The binder covers a patch of a DUF6197 family protein from Actinomycetes where a long, acidic loop runs into a helix, with neighboring helical segments at the rim. The binder is a nanobody, and both chains are numbered sequentially rather than by an antibody scheme. All structures and binding outcomes here are computational estimates, and none has been measured.

Target sequence: MNTAEILAKAADVIEKQGWAQGSFFERPTGDDGLPDLSIDARTCPVCARGGISVAVGQLPTFGDGAYVEADAIADWEVVATAEKVFADYLAAREGWPADRTMRPDIEYWNDTSERTAEEVVAALRDCASHVRDAV

Starting nanobody: QVQLQESGGGLVQAGGSLRLSCAASGNIFGISVYGWYRQAPGKEREFVAGITSGGTLYADSVKGRFTISRDNAKNTVYLQMNSLKPEDTAVYYCAAYDGSLYEIYWGQGTQVTVSS

The predicted pose of the binder on its target:
């Protein structure tokens, strides 16, 4: 998959299985009030970054060094490229500095209290379209 | 801003062992994943092994033969390669991913040659 296809698929993932804020993904709570660890994280609600990882079949934990599972990092170059492209797209859209060390990250944008799942899906799809048109 | 220096490559007989090292320096605080890739002549670069604070990951072709490990005090990642086969012949690259900047850093590579 190329970057545009990954970003479009990430939007589809969020639209189908739900959107998360404050974490890369959100496990359902079991009857005991604890997260249900029997649930595959790839099927859970995800943030924008989690959606990019799931779009290529990876666990939605790439970039979170505490949570990366054994089969999750085989395509990390592809995921990192798509994340970088989306981060640059958001920065241009939001008027943030071009220097990545001086600007908010994707999680900051995703987790803003007024953000909606629809906005995240639309941004991923718009970024995917922008990447296609640049070719 | 991150430098990766591989060492430990060389010529070895089939069935032999080598240990690769990757010393990381610079602004390494944001690095969340270290890994090894390899590229044989005429082939695409392929994933070999990765390590995070949450565990290790291996390509199917090397499981049971290769072991990735990390010495945090030395900021060094190792690849222990046992039971080497001629098809393991490749340039081996250390890689590091900074998840806060979405940047992948690559070493210069070290040649591993396994003779029959």
């Amino acid at each position: 998959m190329n970057t545009a296809e990954i970003l479009a698929k990430a939007a589809d993932v969020i639209e189908k299985q739900g959107w998360a804020q404050g974490s890369f993904f959100e496990r359902p709570t079991g009857d005991d009030g604890l997260p249900d660890l029997s649930i595959d994280a790839r099927t859970c609600p995800v943030c924008a970054r989690g959606g990019i990882s799931v779009a290529v079949g990876q666990l939605p934990t790439f970039g979170d060094g505490a949570y990366v599972e054994a089969d999750a990092i085989a395509d990390w170059e592809v995921v990192a490229t798509a994340e970088k492209v989306f981060a640059d797209y958001l920065a241009a859209r939001e008027g943030w500095p071009a220097d990545r060390t001086m600007r908010p990250d994707i999680e900051y944008w995703n987790d803003t209290s007024e953000r909606t799942a629809e906005e995240v899906v639309a941004a991923l799809r718009d970024c995917a379209s922008h990447v296609r048109d640049a070719v | 801003q991150v430098q990766l220096q591989e060492s430990g490559g060389g010529l070895v007989q089939a069935g032999g062992s080598l240990r690769l090292s990757c010393a990381a320096s610079g602004n390494i605080f944001g690095i969340s994943v270290y890994g090894w890739y390899r590229q044989a002549p005429g082939k695409e670069r392929e994933f070999v092994a990765g390590i995070t604070s949450g565990g290790t990951l291996y390509a199917d072709s090397v499981k049971g033969r290769f072991t990735i490990s990390r010495d945090n005090a030395k900021n060094t990642v190792y690849l222990q390669m046992n039971s080497l086969k001629p098809e393991d012949t490749a340039v081996y690259y250390c890689a590091a991913y900074d998840g806060s900047l979405y940047e992948i850093y690559w070493g210069q590579g070290t040649q591993v040659t396994v003779s029959s």

At the start, binder V33, Y37, A95, Y97 and I104 surround W76 of the target helix. CDR2 lies along the target loop near G65 and A70, while CDR3 reaches target R49, E83, K84 and R100. Mutations always refer to the binder. Each design is built on and compared with the reference, the best design so far.

## Design 1: G50S and T56L

With G50S and T56L in CDR2, predicted affinity is higher. S50 rests against target W76, where glycine made no steady contact, while position 56 has no steady partner before or after. Binder V33 also gains target F62, and binder Y37 hydrogen-bonds to the target A74 backbone. Closer packing around W76 may help, although neither mutation is tested alone. This design becomes the reference.

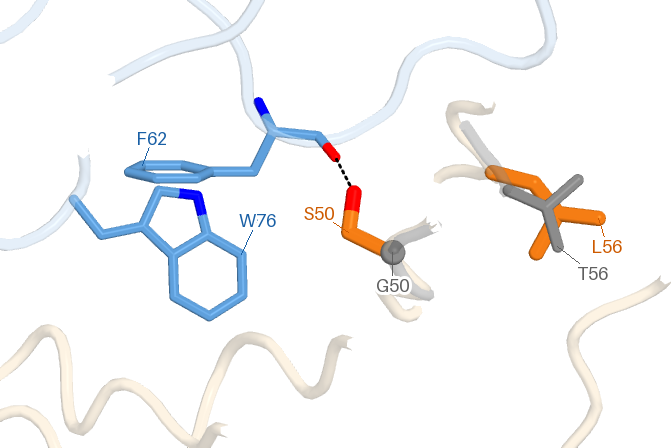
G50S and T56L near target F62 and W76, with the old binder laid onto the new pose, old side chains gray, new ones orange and target residues blue. In every panel, a dashed line is a polar contact in that particular model; the text counts only contacts that most of the models share.

## Design 2: G55H and E103M

The pair G55H and E103M is strongly disfavored by the calculation, and no reliable pose emerges. In the reference, binder G55 grazes target G63, and CDR3 residue E103 forms a salt bridge with target K84. Methionine cannot supply that charge, but the histidine could also be responsible.

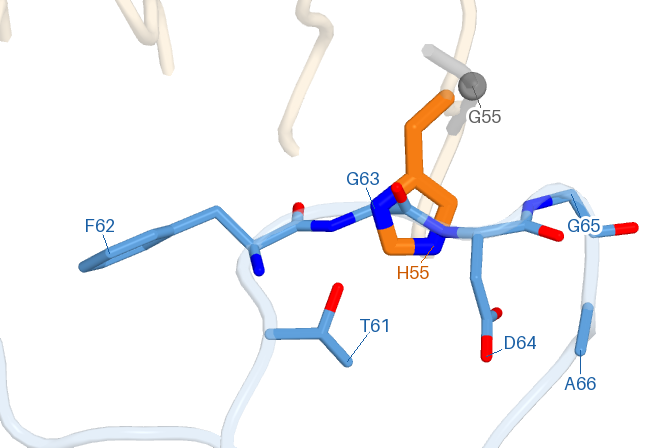
G55H laid onto the earlier pose, beside target T61 through A66.

## Design 3: L57G

L57G alone makes binding more likely, by the model. The CDR2 leucine lay against target V68; glycine only brushes target I73, and the pose shifts. Binder S50 trades its contact with target W76 for a hydrogen bond to the target I73 backbone. In the framework, Y37 moves its backbone hydrogen bond from target A74 to E77, and F47 meets target D75. Removing the side chain apparently lets the framework settle against the start of the helix. This design is the new reference.

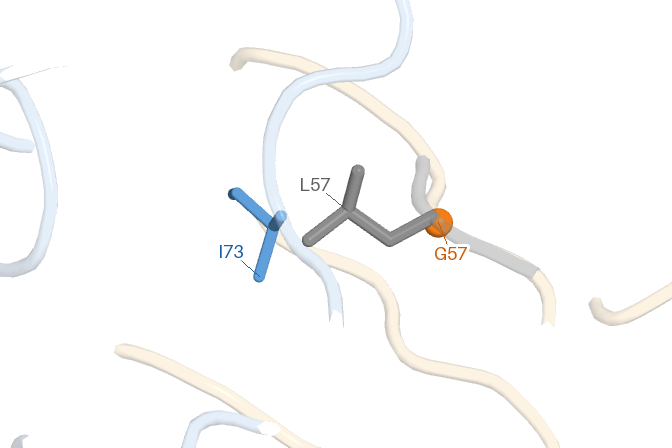
L57G near target I73, with the old binder laid onto the new pose.

## Design 4: G57L and Y97D

Combining G57L with Y97D gives much lower predicted affinity and leaves the pose uncertain. The first mutation undoes the preceding gain. The second removes a CDR3 ring that contacts target F62, W76 and A80 and hydrogen-bonds to target E83. Aspartate would put a negative charge near that glutamate. Since earlier designs dock with L57, Y97D is the likelier cause of the lost pose.

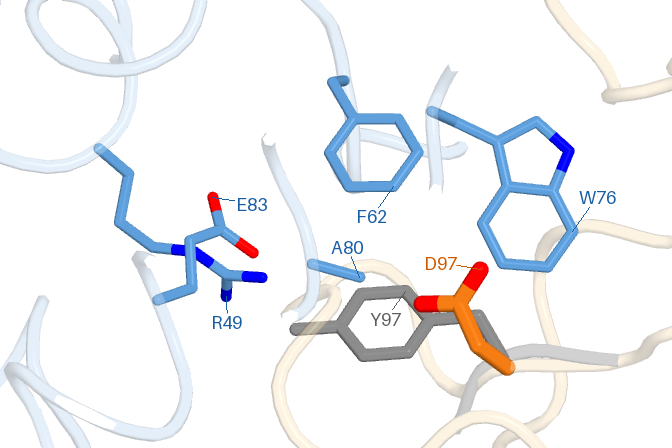
Y97D laid onto the earlier pose, among target R49, F62, W76, A80 and E83.

## Design 5: G57P and L101F

G57P with L101F is far less likely to bind, by the model, which cannot place the binder with confidence. Proline restricts the backbone where glycine lightly touched target I73. Phenylalanine replaces a CDR3 leucine fitted against target R100 and T101. Either stiffness or bulk could be at fault.

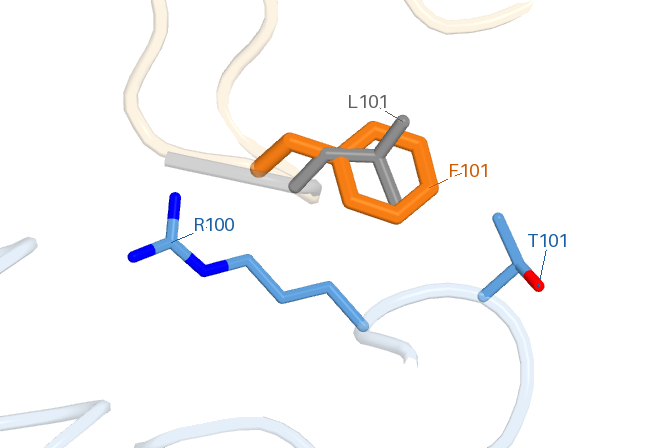
L101F beside target R100 and T101.

## Design 6: Y34D and G54L

The calculation heavily disfavors Y34D with G54L and yields no dependable pose. CDR1 residue Y34 only skims target W76, as binder G54 does target Y67, V68 and E69. These slight contacts do not explain the result, though added negative charge may suit this acidic surface poorly.

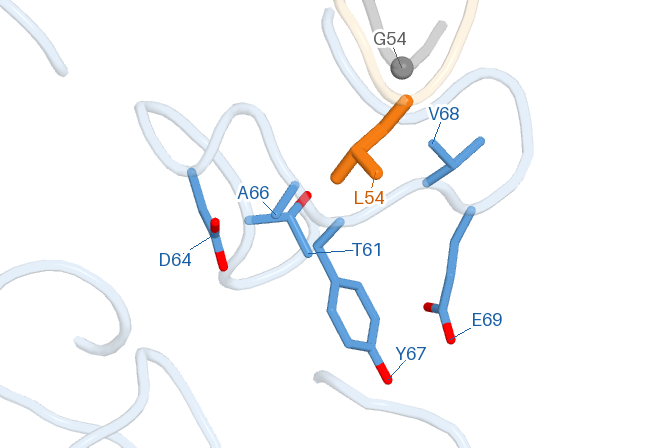
G54L laid onto the earlier pose, near target D64, A66, Y67, V68 and E69.

## Design 7: G55E and Y102K

Predicted affinity falls sharply with G55E and Y102K, and the docking is unresolved. CDR3 residue Y102 lies across target E83, K84, A87 and I106 and hydrogen-bonds to the I106 backbone. Lysine gives up that broad ring and brings a positive charge near target K84. Glutamate at binder position 55, formerly just touching target I73, may also be repelled by the acidic loop.

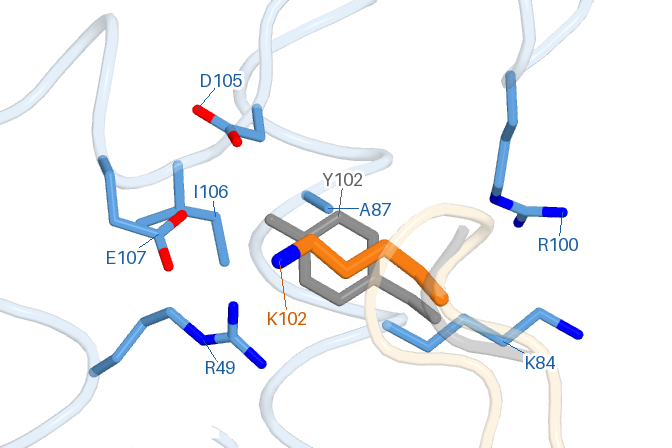
Y102K laid onto the earlier pose, near target R49, K84, A87, R100 and I106.

## Design 8: G55Y

G55Y by itself is strongly disfavored by the calculation. The tyrosine lies against target G63, whereas glycine made only glancing contact with target I73. The added contact does not explain the drop, but the ring appears poorly accommodated in this version of CDR2.

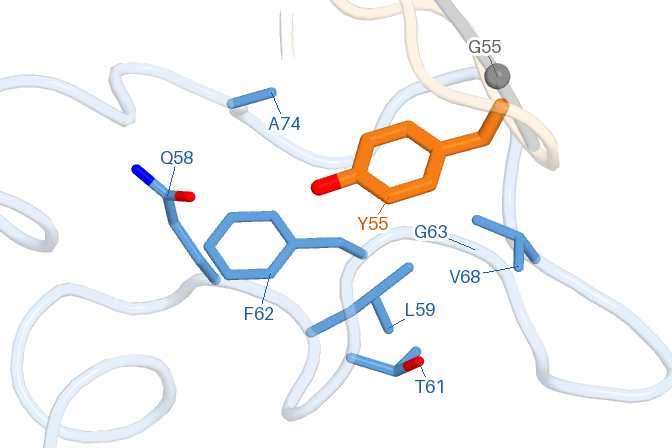
G55Y among target L59, T61, F62, G63 and V68.

## Design 9: G35I and G57M

G35I and G57M together lower predicted affinity greatly. In CDR1, I35 presses on target W76, which glycine scarcely reached, and binder M57 contacts target Y67 and A72. The pose shifts, however: binder Y37 loses target W76 and its hydrogen bond to the E77 backbone, and binder F47 leaves target D75. The added bulk seems to displace useful framework contacts.

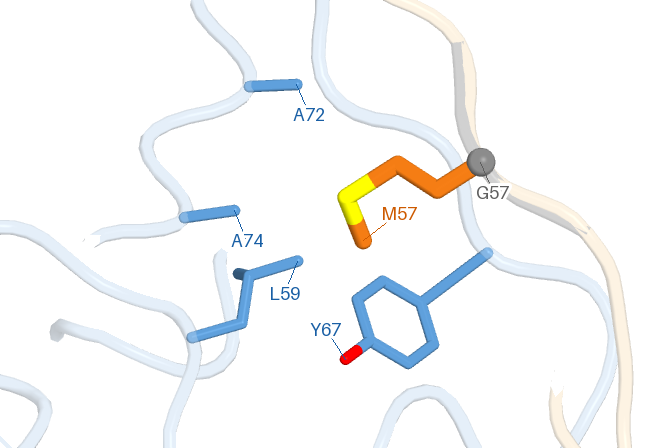
G57M near target L59, Y67, A72 and A74, with the old binder laid onto the new pose.

## Design 10: G54S and Y97G

The model rates G54S with Y97G as much less likely to bind and finds no convincing pose. Serine is a small addition beside target Y67 through E69. Glycine at binder position 97 removes both the ring against target F62, W76 and A80 and the hydrogen bond to target E83. As in design 4, losing this tyrosine is a plausible cause, though not an isolated one.

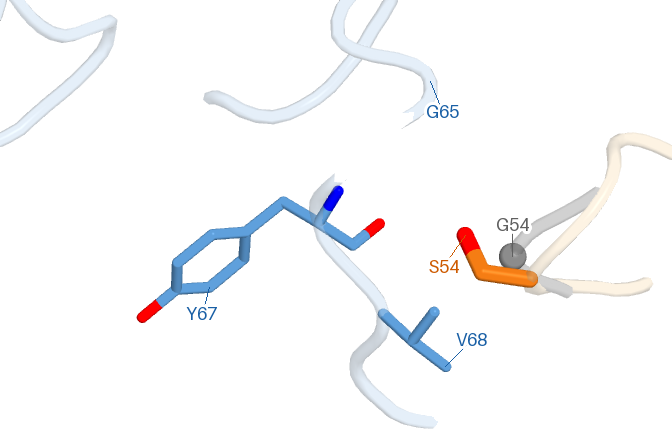
G54S laid onto the earlier pose, near target G65, Y67 and V68.

## Design 11: L56R and G99D

For L56R and G99D, predicted affinity is far lower, with no trustworthy pose. Binder L56 only grazes target D71 and A72, while the backbone of CDR3 residue G99 hydrogen-bonds to target R49. Both new charges look complementary to those partners, so the contacts offer little explanation. Aspartate might disturb a turn that needs glycine.

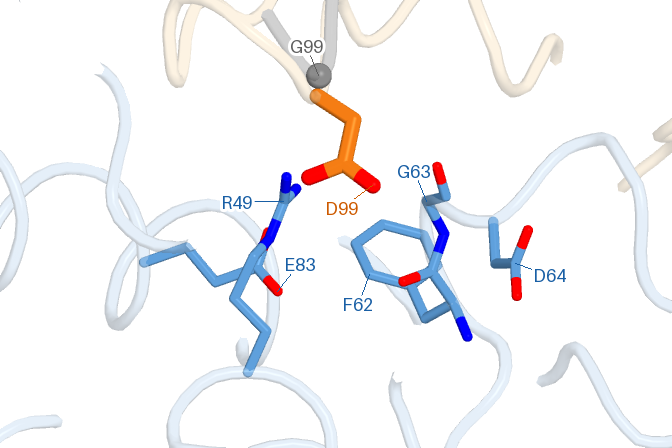
G99D laid onto the earlier pose, near target R49, F62, G63, D64 and E83.

## Design 12: Y34R and L101W

Y34R with L101W is also heavily disfavored, and the computed pose is unreliable. Arginine replaces a ring at the edge of target W76, and tryptophan enlarges the residue facing target R100 and T101. Both charges tried at binder position 34 and both aromatics at 101 accompany large losses, always alongside another mutation.

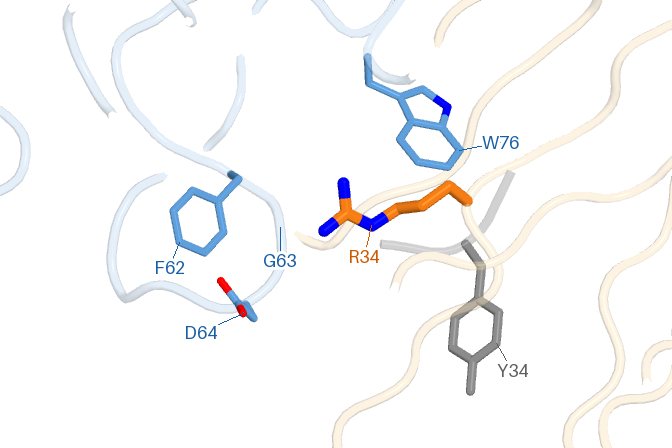
Y34R near target F62, G63, D64 and W76.

## Design 13: S50M and G54K

S50M and G54K lower predicted affinity. Binder M50 contacts target V68 and W76 but gives up serine's hydrogen bond to the target I73 backbone. Binder K54 meets target G65 and A66, where glycine had skimmed Y67 through E69. Binder Y97 gains a hydrogen bond to target R49, but binder Y37 reverts from the target E77 backbone to A74, and binder F47 loses target D75. Binder D60 also approaches target D71, a like charge. Weaker framework contact and repulsion probably outweigh the gains.

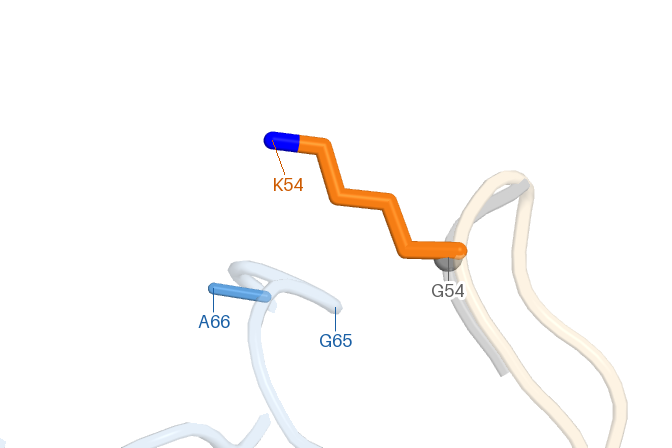
G54K beside target G65 and A66, with the old binder laid onto the new pose.

## Design 14: G55A and I104Y

The combination of G55A and I104Y is far less likely to bind, by the model, and has no well-defined pose. Alanine adds only a methyl group near target I73. CDR3 residue I104 sits against target W76, E77 and A80, where a longer, flat tyrosine may not fit.

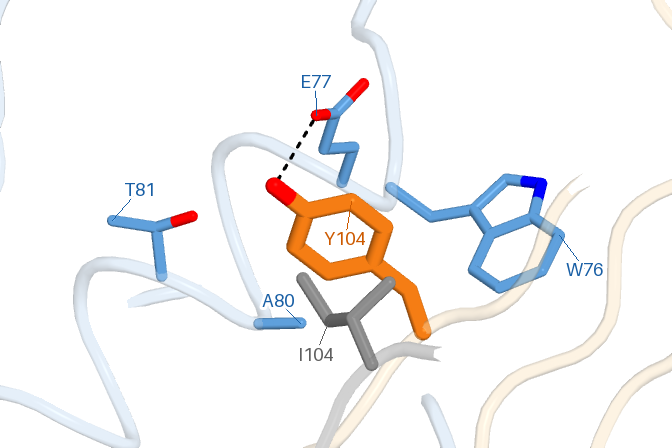
I104Y beside target W76, E77, A80 and T81.

## Design 15: S53L and I104Y

Pairing S53L with I104Y again gives much lower predicted affinity and uncertain docking. Leucine lacks the hydroxyl that binder S53 offers to the target G65 backbone. I104Y is shared with design 14, which strengthens the suspicion that the helix face prefers a compact aliphatic side chain.

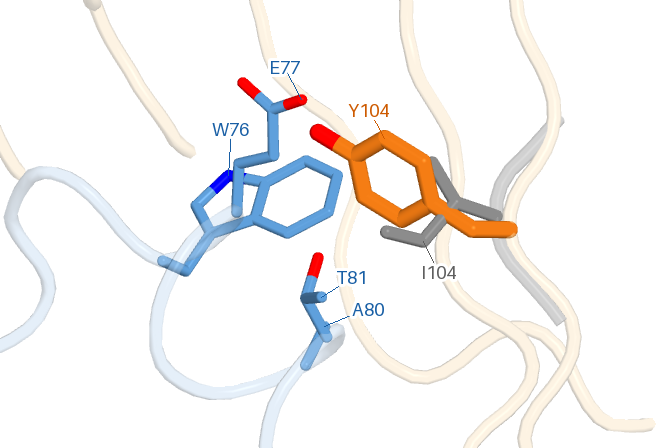
I104Y laid onto the earlier pose, near target W76, E77, A80 and T81.

## Design 16: G55Y and L56T

G55Y together with L56T is favored by the calculation. Binder Y55 now lies along target V68, E69 and A70 and hydrogen-bonds to the V68 backbone. Binder T56 brushes target I73 rather than D71 and A72. Binder Y37 gains target D75, and binder L101 and E103 add contacts with target R100, while binder G99 loses its hydrogen bond to target R49.

This design differs from design 8 only at position 56, so the tyrosine's predicted value depends on its neighbor. The smaller, branched threonine may let CDR2 present the ring differently. Both mutations enter the reference.

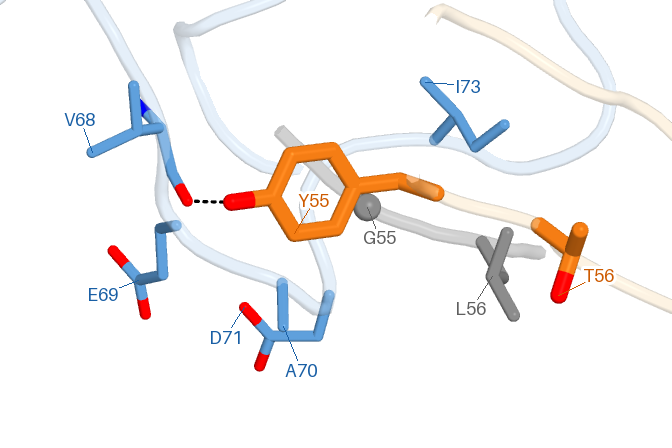
G55Y and L56T beside target V68, E69, A70, D71 and I73.

## Design 17: V33P and S50G

With V33P and S50G, predicted affinity is higher than that of the reference. In CDR1, P33 keeps valine's contacts with target F62 and W76. Binder S50 by now only skims target I73, A74 and W76, and glycine still lightly touches I73 and W76. These similar contacts do not explain the gain, though proline may steady CDR1. Both mutations are kept.

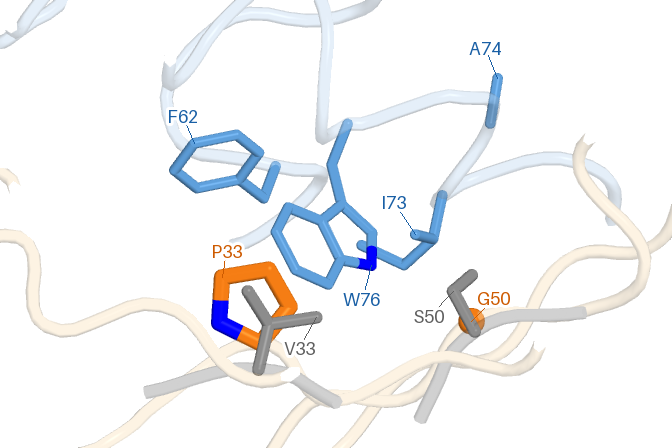
V33P and S50G near target F62, I73, A74 and W76.

## The resulting interface

Design 17 is the best overall, with a confidently modelled interface and much higher predicted affinity than the start. Positions 50 and 56 have reverted, leaving V33P, G55Y and L57G.

Final nanobody: QVQLQESGGGLVQAGGSLRLSCAASGNIFGISPYGWYRQAPGKEREFVAGITSGYTGYADSVKGRFTISRDNAKNTVYLQMNSLKPEDTAVYYCAAYDGSLYEIYWGQGTQVTVSS

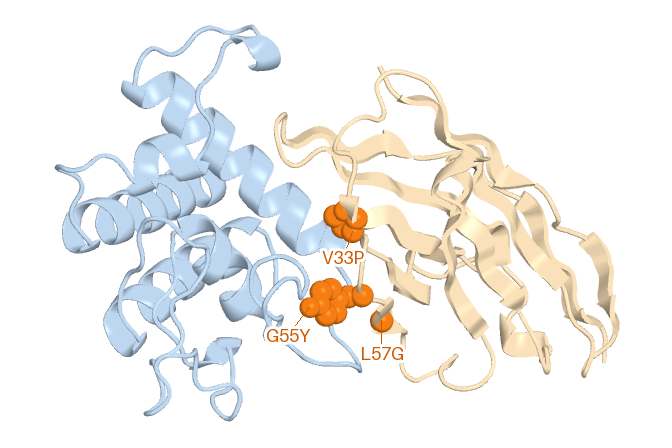
The final complex, with the target pale blue, the binder pale orange and side chains that differ from the start as orange spheres.

In this model, binder Y55 rests against target G63, D64 and A72, so its exact placement varies between designs. Binder T52 hydrogen-bonds to target D64, and the backbones of binder T56 and target A72 pair. Binder K63 forms a salt bridge with target D71.

The predictions favor enclosing target W76 with compact nonpolar residues at binder positions 33, 95 and 104 and tyrosines at 37 and 97, whose hydroxyls reach target D75 and E83. Binder F47 covers target A74 and D75. At the rim, the calculation favors keeping L101 against target R100 and T101, Y102 across target K84, A87 and I106, and an acidic residue at 103 for target K84 and R100. Along the target loop, it favors glycine at binder position 57 and tyrosine at 55 when threonine follows it.

The predictions argue against bulk at binder positions 35, 50, 54 or 57 that displaces the framework, larger rings at 101 or 104, charges at 34 or 99, and loss of Y97 or Y102. These cautions rest on paired mutations, so each is provisional.